Q: The target is the major tail protein from Azeevirinae: MTTSPRYTAAEAAYVNSRSGETTPVHWGVLDNETGLFAPFGSPSRDLAEYAAERIAANPNAGWTFVEPVDLVTEEPAAPRFEWTGADYLESGGYRSTGYGAVDHKLGRFFPFSDDPSDPDGSAFTADVAANPHKYAFATDYTITK

The starting antibody Fv, numbered sequentially along each chain, is: VH: QVQLQESGPGLVKPSETLSLTCTVSGFSISDGRWHWVRQAPGKGLEWLGVIDYDGDTNYNTPFTSRLTISVDTSKNQFSLKLSSVTAADTAVYYCARQKHEVIDHWGQGTLVTVSS VL: EIVLTQSPDFQSVTPKEKVTITCRASQSVKSALHWYQQKPDQSPKLLIKHAGYPQSGIPSRFSGSGSGTDFTLTINSLEAEDAATYYCQQSLSEPFTFGQGTKLEIK

A model of the two together, with the target as the first chain:
């Protein structure tokens, strides 16, 4: 799931068409193709993410979309897997520094080389993402630079 | 730019102790793991053991009673002592660096002959 | 200890031909399998790391593949300077072990 999804969790308000009042900002689902917002009485990001998945799976299920007001613009999420520098505990129990792939979700660092611009860095990171069980990793690391 | 160079006597008498030093330049010995590997004439590579900068070692099983690997961080060197040598210990001895889970640099090797 | 068995032990090869050398591990080493080239009277040189990643400066005719127990080094269009002995080596667990070597000669 590395593509930019059409439906994403977002925080926004909207104008209630009956009362004319603007609602408080709350979690709901943004349609990134239309810019419209599905209000969802979700108290949390997690529930809005689940709702976005349900809408993507059944787009014709009668969901209501409105113009958002005060749409909260989030910074893009960092990728789960990333080529980066780290100070890490090597197998055998000593600290080393170098470059490799980090899995931000599981907290694993996969060391590869001393070259920050290694021409194989992107390919290695992609293979770690697809086949993490193929590679040794450190759990005790600090992202550097 | 990392360079490793083995040094020590090329001839050792049977029953005596083989002693070699690896001098590391272009890289700090505290940033890596340091290996000794040997190769008898016409034969394959045989891993002897490894040390890190704080002196923690691991030796290949046949050598646990005869092998000592040590490190001197102030001189950026690590060393091998192999006691009670026989003709079977005649080999080219290599030092090597491990980093990023791989041995990526080797010394030029030094021949040690055990002469009866 | 993890035993690495290479095949063949020796091969005489015509220039420009494709050469395939295999390494089989007695148990899984994941991708912690590396290839070294040793030319006559020289020290070993890292050729391929982590099963499939050529070291910087290695000619593109060298490639590696495999994971787990079965690994292959391939030389596409062999050149005269490739006459050497090739070793696989595992770093999954100590003691580190090497294959017995594959000697390539040029016809």
């Amino acid at each position: 799931m590395t593509t930019s999804p059409r439906y994403t969790a977002a925080e926004a308000a909207y104008v209630n068409s009956r009362s004319g009042e603007t609602t408080p900002v709350h979690w709901g689902v943004l349609d990134n193709e239309t810019g419209l917002f599905a209000p969802f009485g979700s108290p949390s990001r997690d529930l809005a993410e689940y709702a976005a998945e349900r809408i993507a799976a059944n787009p014709n299920a009668g969901w209501t979309f409105v113009e958002p007001v005060d749409l909260v613009t989030e910074e893009p999420a960092a990728p789960r897997f990333e080529w980066t520098g780290a100070d890490y505990l090597e197998s055998g129990g000593y600290r080393s520094t170098g470059y490799g792939a980090v899995d931000h979700k599981l907290g694993r660092f996969f060391p590869f080389s001393d070259d920050p611009s290694d021409p194989d860095g992107s390919a290695f990171t992609a293979d770690v993402a697809a086949n993490p069980h193929k590679y040794a990793f450190a759990t005790d690391y600090t992202i550097t630079k | 730019q990392v360079q490793l160079q083995e040094s020590g006597p090329g001839l050792v008498k049977p029953s005596e102790t083989l002693s070699l030093t690896c001098t590391v330049s272009g890289f700090s010995i505290s940033d890596g793991r340091w290996h000794w590997v040997r190769q008898a004439p016409g034969k394959g590579l045989e891993w002897l053991g490894v040390i890190d900068y704080d002196g923690d070692t691991n030796y290949n099983t046949p050598f646990t009673s005869r092998l000592t690997i040590s490190v001197d961080t102030s001189k950026n060197q690590f060393s091998l002592k192999l006691s009670s040598v026989t003709a079977a210990d005649t080999a080219v001895y290599y030092c090597a660096r491990q980093k990023h889970e791989v041995i990526d640099h080797w010394g030029q090797g030094t021949l040690v002959t055990v002469s009866s | 200890e993890i035993v690495l068995t290479q095949s063949p032990d020796f091969q005489s090869v015509t220039p420009k031909e494709k050469v395939t050398i295999t390494c089989r591990a007695s148990q899984s080493v994941k991708s912690a399998l590396h290839w070294y080239q040793q030319k006559p009277d020289q020290s070993p040189k890292l050729l391929i790391k982590h099963a499939g990643y050529p070291q910087s400066g290695i000619p593109s005719r060298f490639s590696g593949s495999g994971s787990g127990t079965d690994f292959t080094l391939t030389i596409n269009s062999l050149e005269a300077e490739d006459a050497a002995t090739y070793y696989c080596q595992q770093s999954l667990s100590e003691p580190f072990t090497f294959g017995q070597g594959t000697k390539l000669e040029i016809k």

A: All structures here, and all verdicts on whether binding rises, falls or holds, are computed rather than measured.

Q: The first round makes heavy-chain G32I and R33K in the starting design, which has no reliable placement on the target. Where does the variant land?

A: Below the start in predicted binding. Its placement is also uncertain, so contacts cannot explain the drop. The start remains the reference, meaning the best design so far.

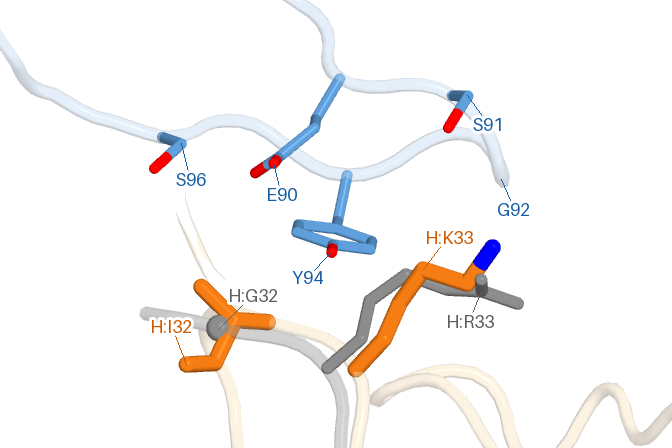
Heavy-chain G32I and R33K near target E90 and Y94, with old side chains gray, new ones orange and target residues blue. These views use one predicted model apiece and draw its polar contacts as dashes; the text counts only contacts that most of the models share.

Q: Do heavy-chain K99Y and light-chain K49A impair binding? Neither lysine has contacts that can be assigned.

A: Yes, predicted binding is impaired. Two positive charges go, one in CDR-H3 and one in the framework, but there is still no trustworthy complex to interpret. Neither mutation is kept.

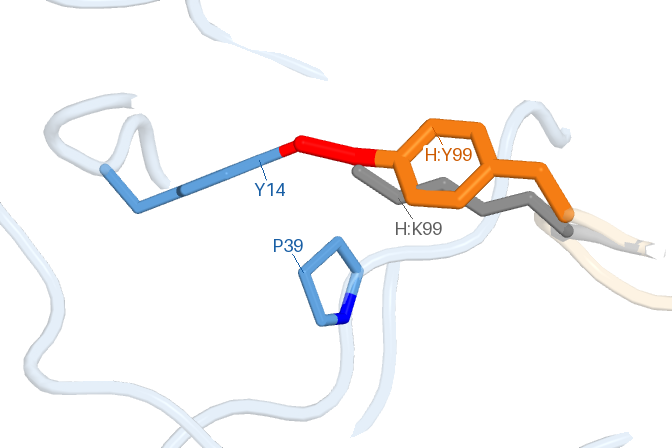
Heavy-chain K99Y near target Y14 and P39, with the old binder overlaid on the new placement.

Q: Good or bad for binding: light-chain Y53W, at a CDR-L2 tyrosine whose partners are likewise unknown?

A: Good, by prediction, and this becomes the reference. The antibody now takes a definite position, with the tryptophan against target F112, D120, A123, F124 and D127 and hydrogen-bonded to target Y135. Its broad ring probably suits this partly aromatic patch while still offering a hydrogen-bond donor.

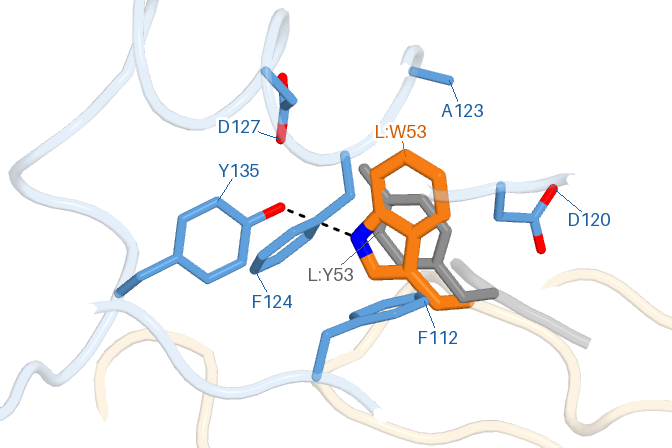
Light-chain Y53W among target F112, D120, A123, F124, D127 and Y135.

Q: In CDR-H3, heavy-chain Q98 hydrogen-bonds to target E90 and Y94. Heavy-chain E101 bonds to target S91 and, through its backbone, E90, bringing two negative charges close. Would Q98H with E101L give a stronger or weaker binder?

A: Much stronger in the predictions, and both join the reference. Heavy-chain H98 still bonds to target E90, while heavy-chain L101 keeps the backbone bond and rests against target E90 and P111. Several hydrogen bonds disappear, but relief of charge repulsion and the new nonpolar contact plausibly outweigh them. Neither mutation can be credited separately.

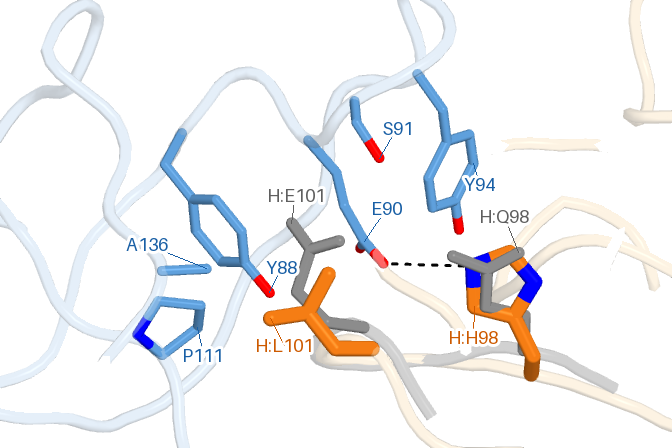
Heavy-chain Q98H and E101L near target E90, S91, Y94 and P111.

Q: Light-chain P54 only grazes target D120, and light-chain E94 has no lasting contact. Where does P54L with E94Y land relative to the reference?

A: Far below it, as modelled, so the pair is dropped. Neither new residue gains a partner. Elsewhere, heavy-chain L101 loses its backbone bond to target E90, and packing against target Y88 and Y135 diminishes. Removing the rigid proline may disturb the loop carrying light-chain W53, though its effect is not isolated.

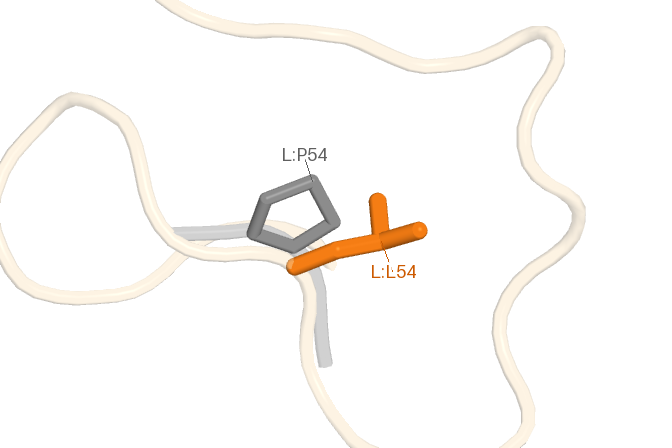
Light-chain P54L, with no target residue near enough to draw.

Q: Light-chain K30, in CDR-L1, lies against target Y135 and A136. Does K30Y impair binding?

A: No, predicted binding stays about the same. Tyrosine keeps both contacts and adds target K134, suggesting that the lysine's charge is dispensable. The extra contact brings no clear benefit, and the reference keeps lysine.

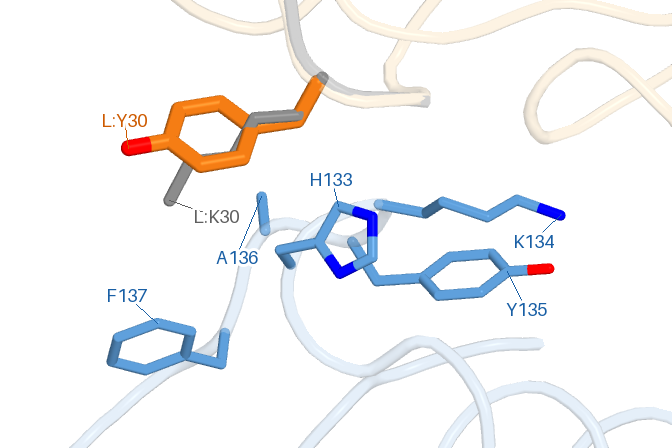
Light-chain K30Y beside target K134, Y135 and A136.

Q: Heavy-chain S30 brushes target Y94, while light-chain W53 covers target F112, D120, A123 and F124 and bonds to Y135. Is S30N with W53Y good or bad?

A: Neither, computationally, and the reference stands. Heavy-chain N30 has no stable partner. Light-chain Y53 loses target A123 but retains the other contacts, including the hydrogen bond. Tyrosine therefore seems adequate in this background, despite tryptophan's advantage in the starting design.

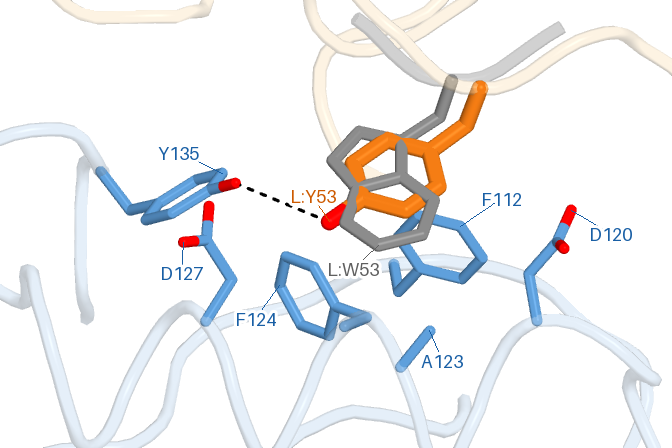
Light-chain W53Y among target F112, D120, A123, F124 and Y135.

Q: Take that same serine and heavy-chain L101, which touches target E90 and P111. Would heavy-chain S30K with L101I be stronger or weaker?

A: Weaker, by prediction, so neither is kept. The lysine finds no steady partner. Isoleucine retains target P111 and the backbone bond to E90 but no longer packs against E90, and heavy-chain H100 loses its own backbone bond there. Branching nearer the backbone may fit this loop less well, although the lysine could contribute too.

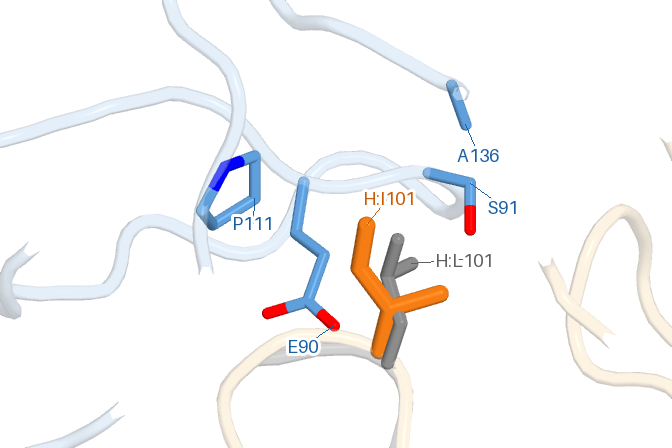
Heavy-chain L101I near target E90, S91, P111 and A136.

Q: Heavy-chain K99 forms a salt bridge with target D114, lies against it and bonds to the target T97 backbone. Where does K99R land when paired with light-chain W53H at the aromatic patch?

A: Below the reference in predicted binding, and both are discarded. Arginine keeps the bridge and bond and adds a bond to target S96, but loses the packing against D114. Histidine bonds to target D120 and Y135, yet packs only against F112 and F124. Reduced packing at either site may cost more than the added hydrogen bonds return.

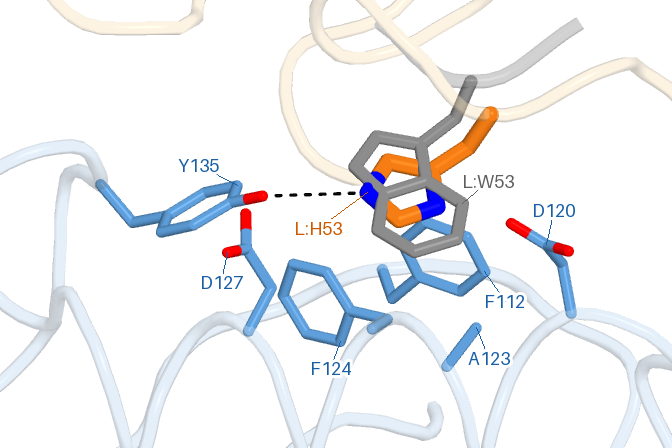
Light-chain W53H among target F112, D120, F124 and Y135.

Q: Does heavy-chain L101G with light-chain W53Y impair binding? These replace the leucine on target E90 and P111 and the tryptophan on the aromatic patch.

A: Yes, modelled binding suffers, and the reference is unchanged. Glycine scarcely reaches target E90, heavy-chain H98 loses its bond to that residue, and the tyrosine again gives up target A123. Since W53Y is tolerated in an earlier round, glycine is the likelier cause, removing a side chain and perhaps loosening the loop.

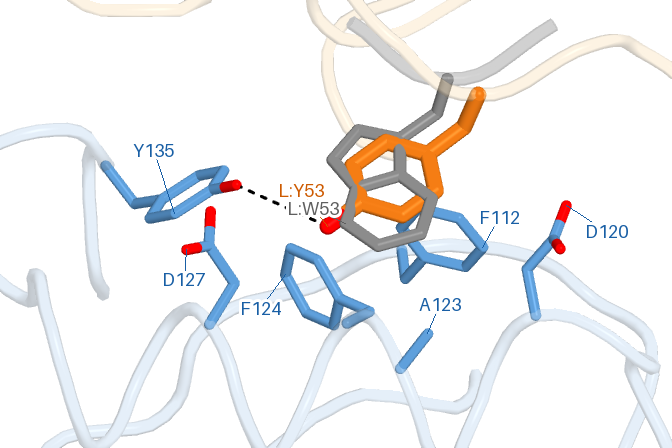
Light-chain W53Y beside target F112, A123, F124 and Y135.

Q: Heavy-chain H100 hydrogen-bonds to target Y88, D114 and, through its backbone, E90, and also touches G98, F112 and S113. Good or bad: H100R?

A: Very bad for predicted binding, so histidine stays. Arginine gains a salt bridge to target D114 and touches much of the same surface, but loses target Y88 and E90. This site seems to favor a compact polar ring over a long charged chain, even with an acid nearby.

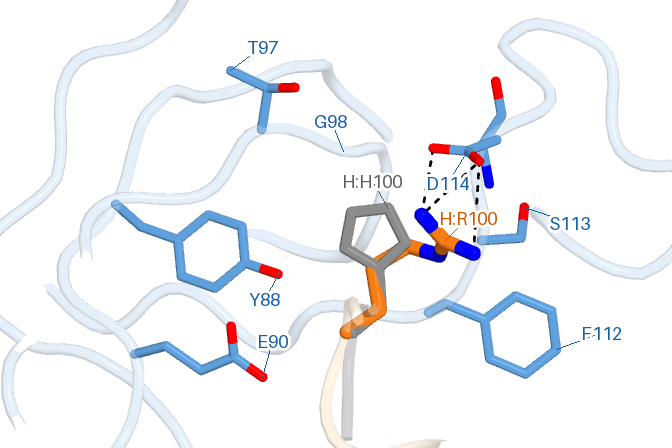
Heavy-chain H100R among target Y88, E90, F112, S113 and D114.

Q: Heavy-chain D56, in CDR-H2, has no persistent target contact. Would D56N make a stronger or weaker binder?

A: Neither; expected binding is comparable, and the mutation is not adopted. Asparagine also lacks a steady partner, which probably explains why removing the charge matters little.

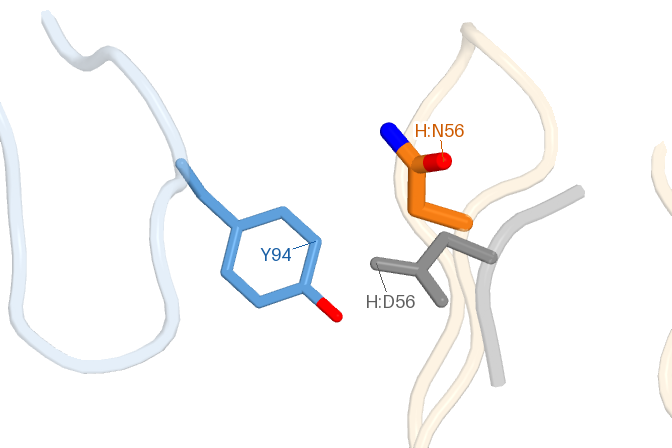
Heavy-chain D56N with target Y94.

Q: Heavy-chain R33, in CDR-H1, rests against target Y94, while light-chain E94, in CDR-L3, remains unengaged. Where does R33L with E94Y land?

A: Above the reference in the predictions, and it takes that role. Heavy-chain L33 still touches target Y94, and the new light-chain tyrosine meets target S91, G92 and Y94. Target Y94 also gains packing from heavy-chain V50 and backbone hydrogen bonds from heavy-chain D56 and N58, although heavy-chain H100 lets go of target Y88 and E90.

Light-chain E94Y makes no steady contact in its earlier pairing with P54L, where heavy-chain R33 is present. The smaller leucine may allow both chains to close around target Y94, but the gain belongs to the pair.

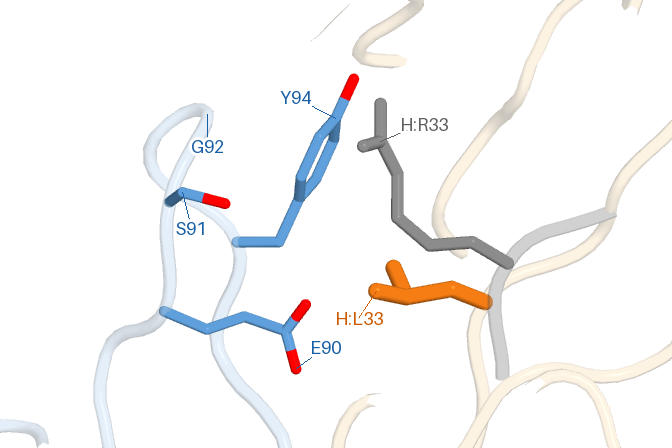
Heavy-chain R33L near target E90, S91, G92 and Y94.

Q: With heavy-chain L33 on target Y94 and light-chain W53 on the aromatic patch, do the reversions L33R and W53Y impair binding?

A: Yes, predicted binding falls sharply, and both are rejected. Arginine still touches target Y94, but heavy-chain V50, D56 and N58 lose their contacts with it. Light-chain Y53 again lacks target A123. Given the earlier tolerance of W53Y, the likelier problem is arginine disrupting the arrangement around target Y94.

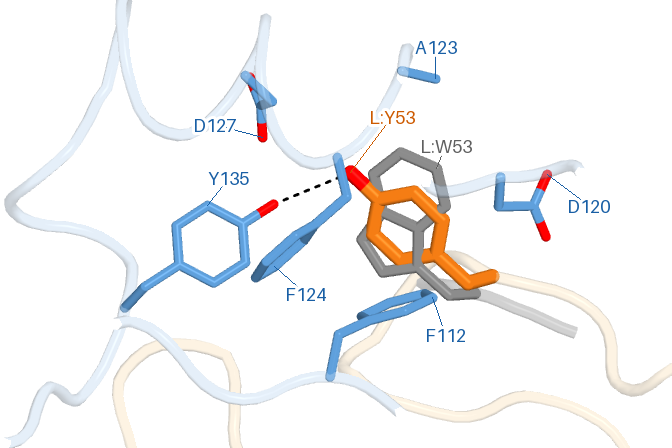
Light-chain W53Y near target F112, D120, A123, F124 and Y135.

Q: Heavy-chain H100 now lies against target F112, S113 and D114 and bonds to the F112 backbone, while light-chain K30 touches target Y135. Good or bad: H100F with K30G?

A: Very bad, as computed, and the reference holds. The antibody no longer has a reliable placement, so new contacts cannot be read. Phenylalanine lacks histidine's hydrogen-bonding nitrogens and glycine has no side chain to pack, so either mutation could be responsible.

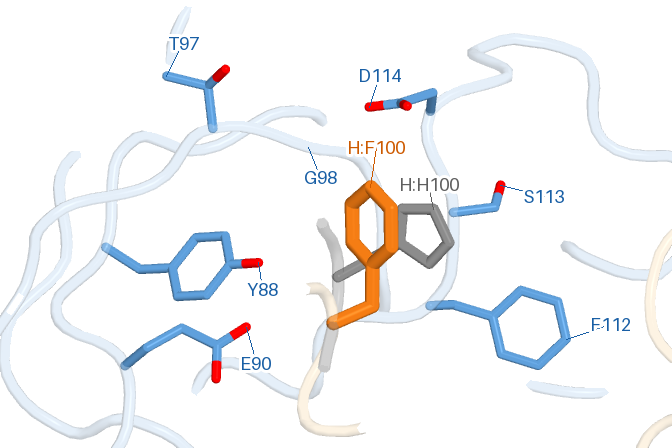
Heavy-chain H100F with target Y88, F112, S113 and D114.

Q: Heavy-chain D52 sits against target Y94, and heavy-chain D56 bonds to it through the backbone. Would D52F with D56E be stronger or weaker?

A: Much weaker, by prediction, and neither is kept. Phenylalanine touches target G92 and Y94, and glutamate also meets that tyrosine. However, the backbone bonds from heavy-chain positions 56 and 58 vanish, as does the packing from heavy-chain V50. The larger side chains may crowd target Y94 out of its seat.

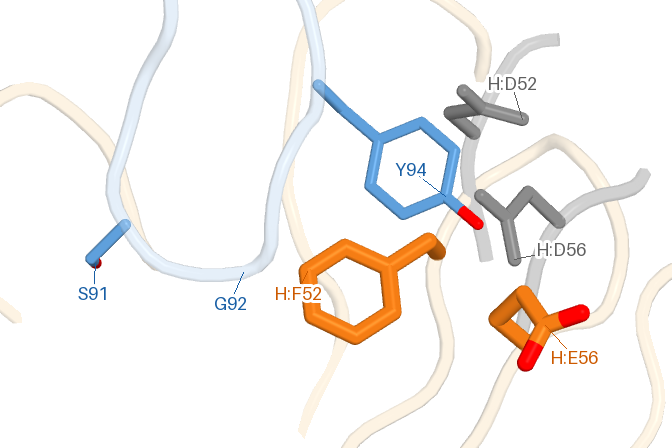
Heavy-chain D52F and D56E near target S91, G92 and Y94.

Q: Which design is best overall?

A: The one carrying heavy-chain R33L, Q98H and E101L with light-chain Y53W and E94Y. It has a confidently modelled interface and is predicted to bind far better than the start.

Its sequence is: VH: QVQLQESGPGLVKPSETLSLTCTVSGFSISDGLWHWVRQAPGKGLEWLGVIDYDGDTNYNTPFTSRLTISVDTSKNQFSLKLSSVTAADTAVYYCARHKHLVIDHWGQGTLVTVSS VL: EIVLTQSPDFQSVTPKEKVTITCRASQSVKSALHWYQQKPDQSPKLLIKHAGWPQSGIPSRFSGSGSGTDFTLTINSLEAEDAATYYCQQSLSYPFTFGQGTKLEIK

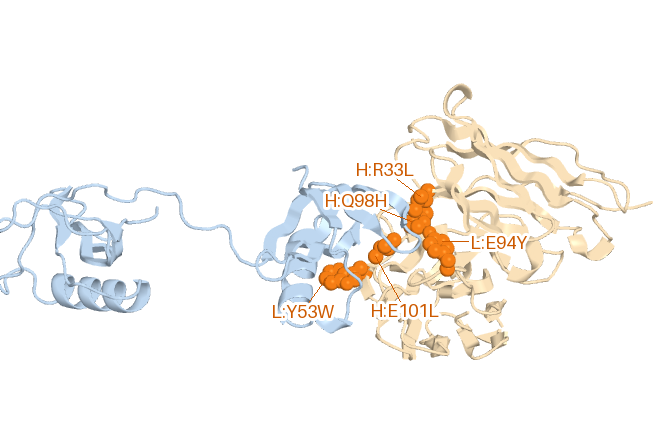
The whole final complex, with the target pale blue, the binder pale orange and side chains that differ from the start as orange spheres.

Q: What does this target want from a binder?

A: In CDR-H3, the predictions favor heavy-chain H98 bonding to target E90, an uncharged leucine at heavy-chain 101 against target E90 and P111, and a polar histidine ring at heavy-chain 100 beside target F112 to D114. Heavy-chain R97 and K99 supply salt bridges to target D114.

They also favor a large aromatic hydrogen-bond donor at light-chain 53, facing target F112, F124 and Y135. Tryptophan fares best, with tyrosine tolerated in one background. Around target Y94, they prefer heavy-chain L33 together with light-chain Y94, supported by heavy-chain V50, D52 and the backbone of D56 and N58.

They argue against replacing heavy-chain H100. Less certainly, because the mutations come in pairs, they disfavor glutamate, glycine or isoleucine at heavy-chain 101, arginine at heavy-chain 33 alongside light-chain Y94, extra bulk at heavy-chain 52 and 56, and loss of light-chain P54.